Sequence variants of a minibinder against a Streptomycetaceae universal stress protein

Target, a universal stress protein from Streptomycetaceae (possibly a single domain of it): MIVAVGHADLTVPTLELLENELKERLGRLPDGVGGLVRAGAGVPVAFGRAVRAAGRKLVVLLPTQRCVPAILPEPDRSAAAELLMLAELVRLLGFDPADRDARIGADERLVAAGRRVLAVWDGSPTDGTDATAHLVAYARARGIPVEVIWPKGAARESRPALAT

Starting binder, 76 residues: SMALWIVYRVVLIFDDGSKIPTFGKVDPNTDDTDEELKQKMKDYLKDQIGEFAEEKKGKLVDVEVDISLEEVEDDL

In silico complex, binder last:
């Protein structure tokens, strides 16, 4: 399995650009390698589309409470709906999707289970809303291969031009 | 080792006659009956997918849910 991690706040043109980039990279993998991702906006939905467009199995991790799926925070609901329609398998796991540490822990479990990572990452450090740098470091510290993807023209909605 | 899972077998049914099957699994940690879980899953899927699907694919007209308790390996 290959796991995708990355920014939740990519622009629509960036998601479309990345979908093609991800599909090309997925097309080079051995037969039978599927995609694995936690349901969410940004990279997860772009990856889910690319996995299915490459004709590969998609596994989606969805949070649950006592065996009933949780409703995700508002920014992720549309993406989760689409990912549910794309997934061949949904793995339900008990964690609070509104809790940043719980989301990071879920992504760490996916990285460990998948044993190969595609990271859509602009090189920025981890902050209060984005843990992509942490997940890359987590994977590398465990000898899990990480491929970093940030093509020219990629941009984030929530990252204005920085003064520094 | 093998563990017990609740397994959801779901079919989303759209007004153009198309069907999207999916499969879910979860640790059995619930006091709900199978019928209660089926209804909660149907309600969740109709609420979560219905409006989005109508914009992108077509009207969701039915959701079929079947539940079983199965011994399978944990892949995560």
């Amino acid at each position: 399995m290959i796991v995708a991690v990355g920014h939740a706040d990519l622009t629509v043109p960036t998601l479309e650009l990345l979908e093609n980039e991800l599909k090309e990279r997925l097309g080079r993998l051995p037969d039978g390698v599927g995609g694995l991702v936690r349901a969410g906006a940004g990279v997860p939905v772009a990856f889910g589309r690319a996995v299915r467009a490459a004709g590969r199995k998609l596994v989606v991790l969805l949070p649950t409470q006592r065996c009933v799926p949780a409703i995700l925070p508002e920014p992720d609901r549309s993406a989760a709906a689409e990912l549910l329609m794309l997934a061949e398998l949904v793995r339900l796991l008990g964690f609070d999707p509104a809790d940043r540490d719980a989301r990071i822990g879920a992504d760490e479990r996916l990285v460990a289970a998948g044993r190969r990572v595609l990271a859509v990452w602009d090189g920025s450090p981890t902050d209060g809303t984005d843990a992509t740098a942490h997940l890359v470091a987590y994977a590398r510290a465990r000898g899990i291969p990480v491929e970093v993807i940030w093509p020219k023209g990629a941009a984030r909605e929530s990252r204005p031009a920085l003064a520094t | 080792s093998m563990a017990l899972w609740i397994v959801y077998r779901v079919v989303l049914i759209f007004d153009d006659g198309s069907k999207i099957p999916t499969f879910g699994k979860v640790d059995p940690n619930t006091d709900d009956t199978d019928e209660e879980l089926k209804q909660k899953m149907k309600d969740y899927l109709k609420d979560q997918i219905g409006e989005f699907a109508e914009e992108k694919k077509g009207k969701l007209v039915d959701v079929e849910v079947d539940i079983s308790l199965e011994e399978v390996e944990d892949d995560l």

The site comprised the target strand around L89–L92, the helix carrying R77–M85 and the loop at R66–A70. The binder's second strand paired with the target strand, its helix lay against the target helix and loop, and its C-terminus reached target R91 and L110. All structures and binding outcomes here were computed, and none was tested by experiment. Each design was compared with the parent sequence, meaning the best one up to that point.

1. L76A shortened the binder's last residue, which had rested against target R91 and L110. Predicted binding was greatly reduced. The alanine only grazed target A113, and binder I49 lost contact with target A81. The leucine probably anchored the terminus by covering a nonpolar patch that a methyl group could not span.

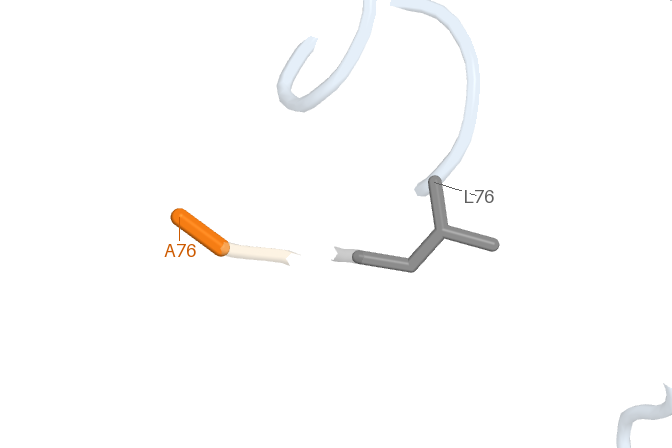
L76A is shown with the old binder laid onto the new pose, the old side chain gray and the new one orange; target residues, blue in close-ups, are too distant to be drawn. Dashes in these pictures mark polar contacts in a single prediction; the discussion ignores those that don't recur across predictions.

2. V26A trimmed a second-strand residue in contact with target C67 and L92. The edit was predicted to be neutral and was not kept. Alanine still reached both residues, and binder Y8 gained packing against target C67, which may have compensated for the lost bulk.

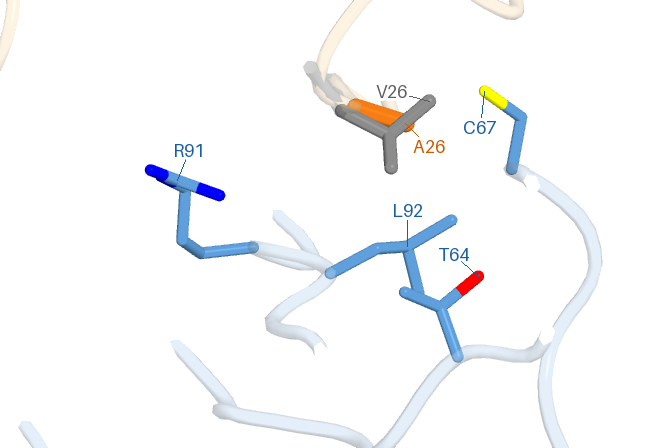
V26A is shown with target T64, C67, R91 and L92.

3. V26I/L37T enlarged the same valine, beside target C67 and L92, and replaced a helix leucine that only brushed target C67 and V68. The design ranked lower. The binder shifted, with I26 meeting target V90 and L92 while T37 stayed peripheral. Binder Y8 exchanged its hydrogen bond to the target backbone at C67 for one at L84. The rearrangement may explain the loss, but neither edit could be blamed alone.

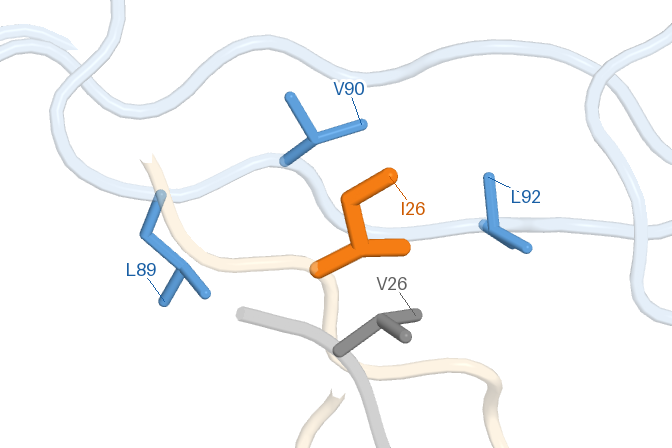
V26I is shown with target L89, V90 and L92, the old binder laid onto the new pose.

4. Y44W enlarged a ring on the binder helix that lay against target L62 and P69. The predicted effect was negative. Tryptophan kept both contacts, reached target L72 and hydrogen-bonded to the backbone of target A70. However, binder T22 and K25 lost their hydrogen bonds to target A87 and V90, respectively, suggesting that the larger ring fitted at the expense of strand pairing.

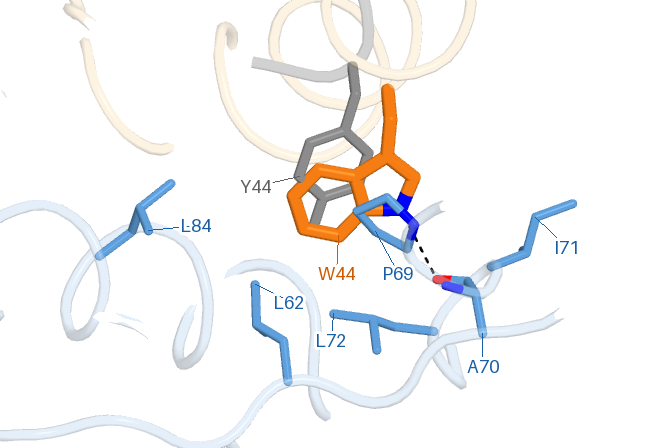
Y44W is shown with target L62, P69, A70, I71, L72 and L84.

5. N29Y placed an aromatic ring at a binder loop position that had skimmed target R66 and C67. Predicted binding was reduced. The tyrosine found no stable partner. Although binder D47 gained a salt bridge to target R77, binder Y8, T22 and I49 each lost a contact, so the cost was probably indirect.

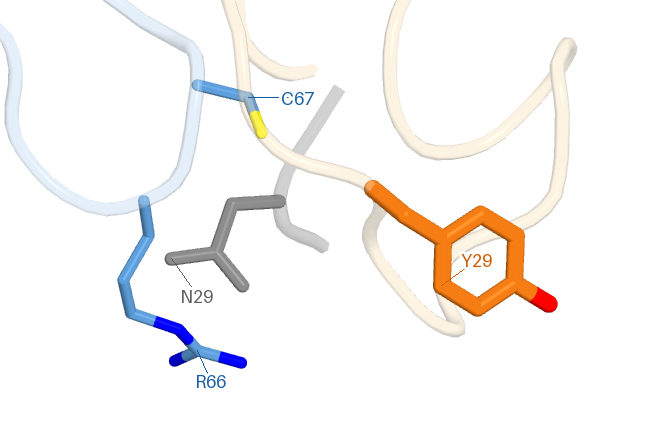
N29Y is shown with target R66 and C67.

6. V26A/F52Y combined the truncation beside target C67 and L92 with a hydroxyl on a helix phenylalanine that covered target S78, A81, E82 and M85. The design ranked about level with the parent sequence, which was retained. Binder A26 kept its contacts, and Y52 kept all but target S78. This helix surface appeared to accept either ring.

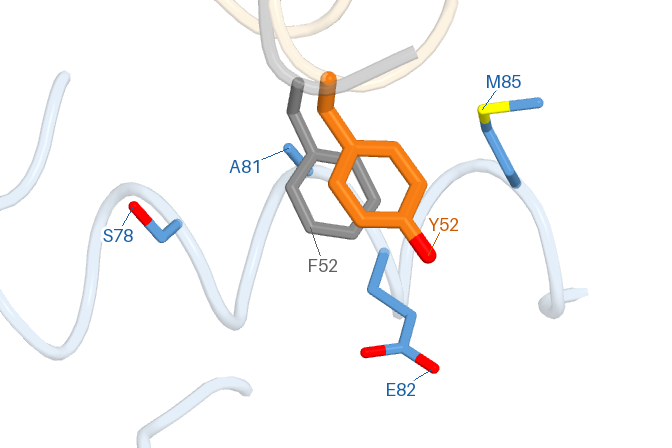
F52Y is shown with target S78, A81, E82 and M85.

7. T30S removed a methyl group from a binder loop residue touching target C67. Predicted binding was essentially unchanged, and the edit was set aside. Serine made the same contact, so the methyl group probably contributed little.

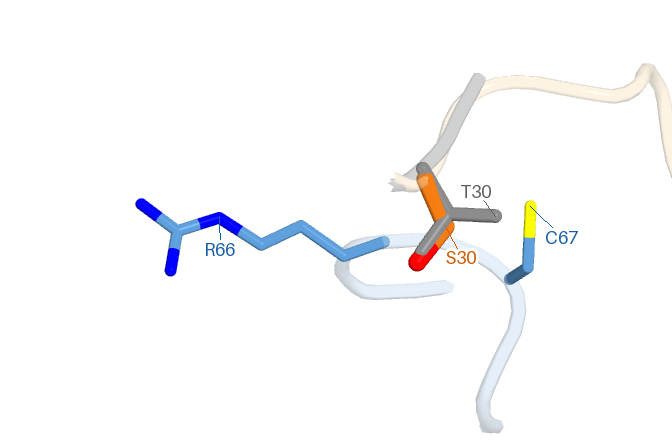
T30S is shown with target R66 and C67.

8. F23I replaced a second-strand ring that lay on target L89, at a position whose backbone hydrogen-bonded to target V90. Predicted binding was improved, and this design became the parent sequence. Isoleucine preserved both interactions, and binder V26 gained contact with target T64. An aliphatic side chain may have fitted against the target leucine more easily than the broad, rigid ring.

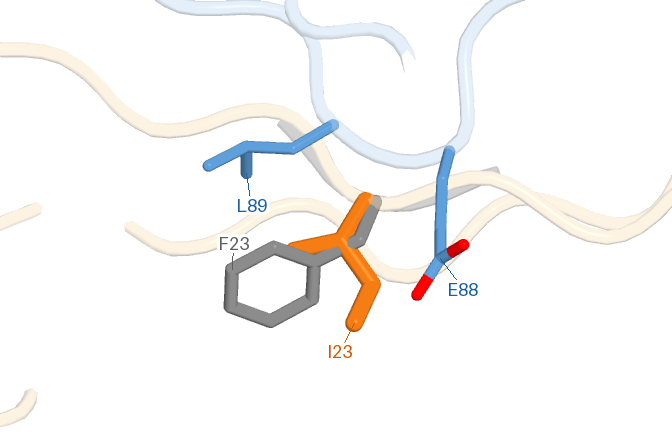
F23I is shown with target E88 and L89.

9. I6M exchanged a branched first-strand residue touching target C67 for a longer, flexible one. The predicted effect was neutral, and isoleucine was retained. Methionine met the same cysteine, suggesting that this nonpolar contact did not require a precise shape.

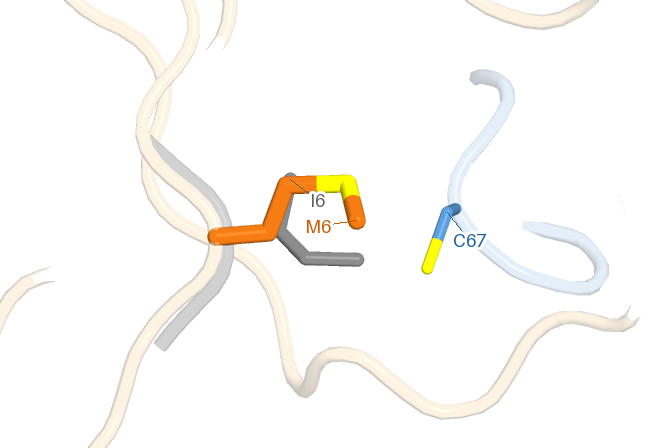
I6M is shown with target C67.

10. T22W replaced the second-strand threonine that hydrogen-bonded to the backbone of target A87. The ranking hardly moved, and the edit was not carried forward. Tryptophan bonded instead to the backbone of target L84 and lay against target L84, E88 and V90. Binder A53 reached target M85, while binder V26 left target T64. The gains and losses may have roughly cancelled.

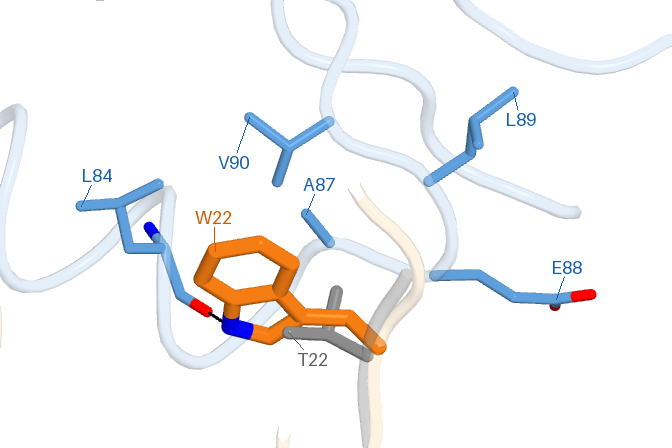
T22W is shown with target L84 and A87–V90.

11. Y8L removed a first-strand tyrosine that hydrogen-bonded to the backbone of target C67 and touched target L92. The edit was predicted to be strongly deleterious. Leucine made no lasting contact, and binder I6 and V26 lost their hold on target C67 and T64, respectively. The tyrosine's reach and hydroxyl probably tied this part of the binder to the target loop, and leucine offered neither.

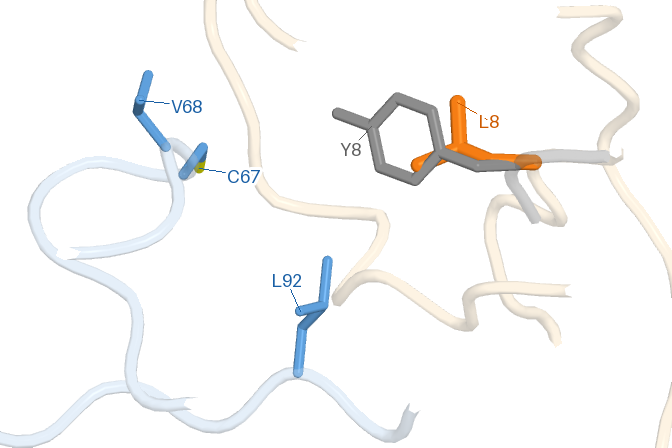
Y8L is shown with target C67, V68 and L92.

12. I23M altered the binder residue that rested on target L89 and paired with target V90. Predicted binding was about the same, so isoleucine stayed. Methionine preserved the packing and the backbone hydrogen bond. The earlier gain over phenylalanine therefore seemed to reflect aliphatic character more than branching.

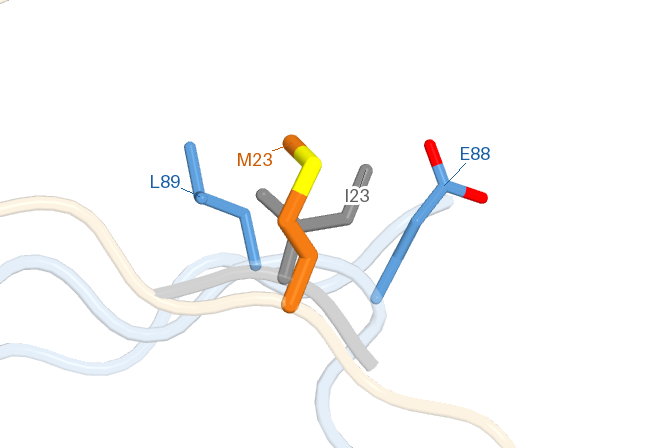
I23M is shown with target E88 and L89.

13. T22Y/F52K changed both the threonine bonded to target A87 and the ring covering target A81, E82 and M85. The pair ranked lower than the parent sequence. Binder Y22 touched target E88 and V90 but, unlike the earlier tryptophan, made no replacement hydrogen bond. Binder K52 kept the ring's partners and hydrogen-bonded to target S78. Either the missing bond or poorer nonpolar coverage of the target helix could have been responsible; the edits were not tested separately.

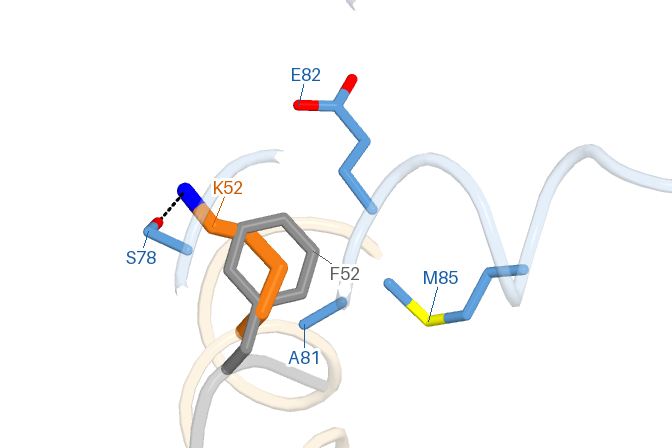
F52K is shown with target S78, A81, E82 and M85.

14. T30F put a large ring at the binder loop position touching target C67. It was predicted to be neutral and was not adopted. Phenylalanine made no persistent contact, while neighbouring binder N29 took up packing against target C67. Together with T30S, this suggested that the side chain at position 30 mattered little.

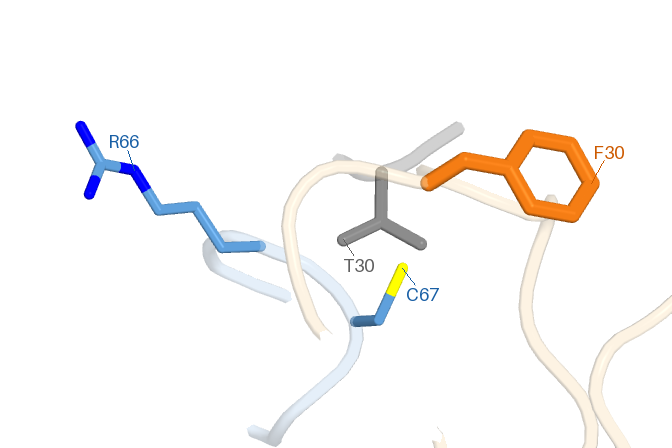
T30F is shown with target R66 and C67.

15. V26E/L76F introduced a charge where valine touched target T64, C67 and L92, and a ring where the terminal leucine met target L36, R91 and L110. The predicted effect was negative. Binder F76 added target L61 and A113 to its contacts, but E26 kept only target L92. Binder I6 also left target C67, and Y8 lost its hydrogen bond there. A carboxylate in this largely nonpolar region was a plausible cause, although neither edit was isolated.

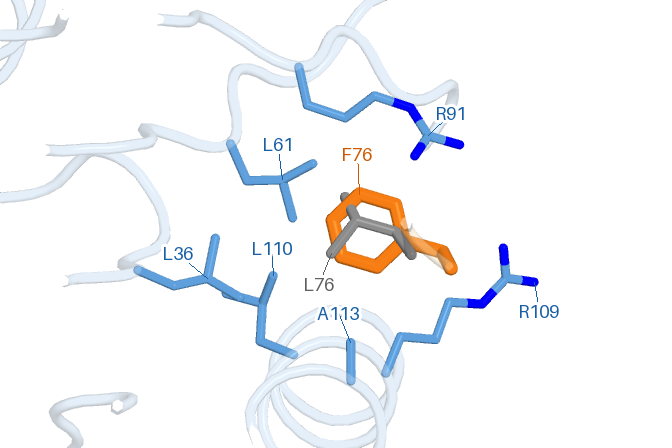
L76F is shown with target L36, L61, R91, R109, L110 and A113.

16. L12Q/K25L replaced a first-strand leucine that scarcely reached target M85 and a second-strand lysine lying against target L89 and R91. The design ranked higher, and both edits joined F23I in the parent sequence. Binder Q12 hydrogen-bonded to the backbone of target L84, while L25 kept the lysine's packing and its backbone bonds to target V90 and L92. The binder helix gained contacts with target L84 and M85, though it gave up one with A81. The new hydrogen bond, removal of a positive charge beside target R91, or both may have helped.

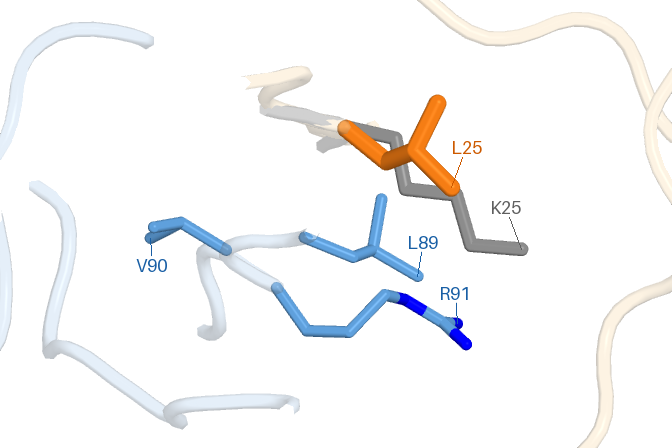
K25L is shown with target L89, V90 and R91.

17. W5L reduced a bulky first-strand residue that made only glancing contact with target R91. The edit was predicted to be beneficial and was kept. Leucine packed against the arginine, which also gained a hydrogen bond to the backbone of binder L25 and a salt bridge to binder D27. The smaller side chain probably gave the arginine room to settle among these partners.

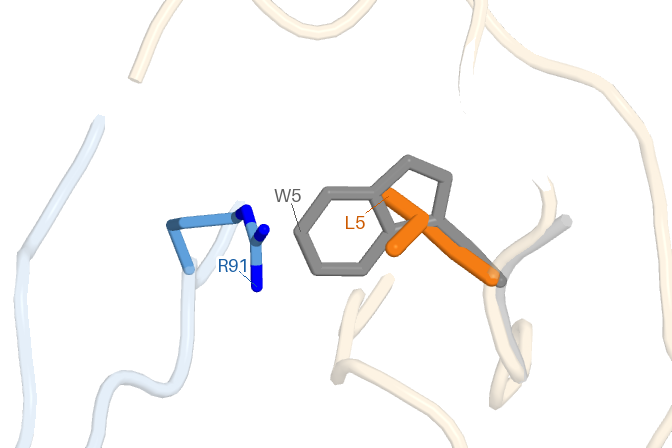
W5L is shown with target R91.

The best design overall, W5L/L12Q/F23I/K25L, ranked far higher than the starting binder, and its interface was predicted with confidence.

Final binder: SMALLIVYRVVQIFDDGSKIPTIGLVDPNTDDTDEELKQKMKDYLKDQIGEFAEEKKGKLVDVEVDISLEEVEDDL

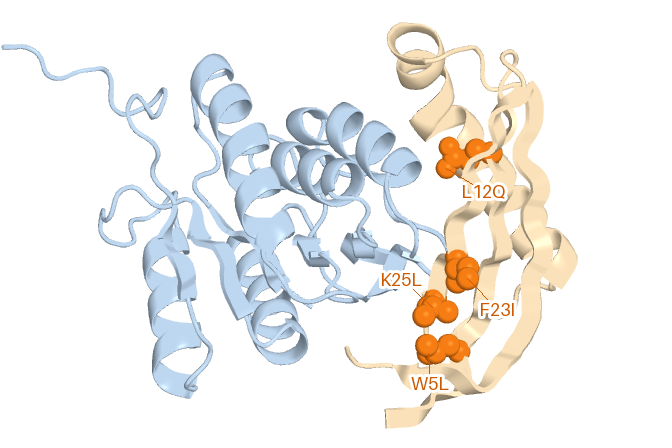
The whole final complex is shown with the target pale blue, the binder pale orange and the side chains that differ from the start as orange spheres.

The predictions favored a binder that paired with target E88–L92 through the backbone of positions 23 and 25, with isoleucine or methionine at 23. Around target R91, the best arrangement had leucines at binder positions 5 and 25 and aspartates at 27 and 74. The largest losses followed replacement of binder Y8, which hydrogen-bonded to the backbone of target C67, and binder L76, which supplied nonpolar bulk near target L110. Binder Y44, L45, I49 and F52 covered the target helix around L84 and M85, with tyrosine also accepted at 52. Binder Q12 and T22 added hydrogen bonds to the nearby target backbone, although Q12 was assessed only together with L25.

The tested edits at binder positions 6 and 30 were tolerated, as was alanine at 26. The predictions disfavored shortening binder Y8 or L76, tryptophan at 5 or 44, phenylalanine at 23 and tyrosine at 29. The pairs V26I/L37T, T22Y/F52K and V26E/L76F were also unfavorable. Extra contacts from a larger side chain brought no predicted benefit when existing hydrogen bonds to the target backbone were lost.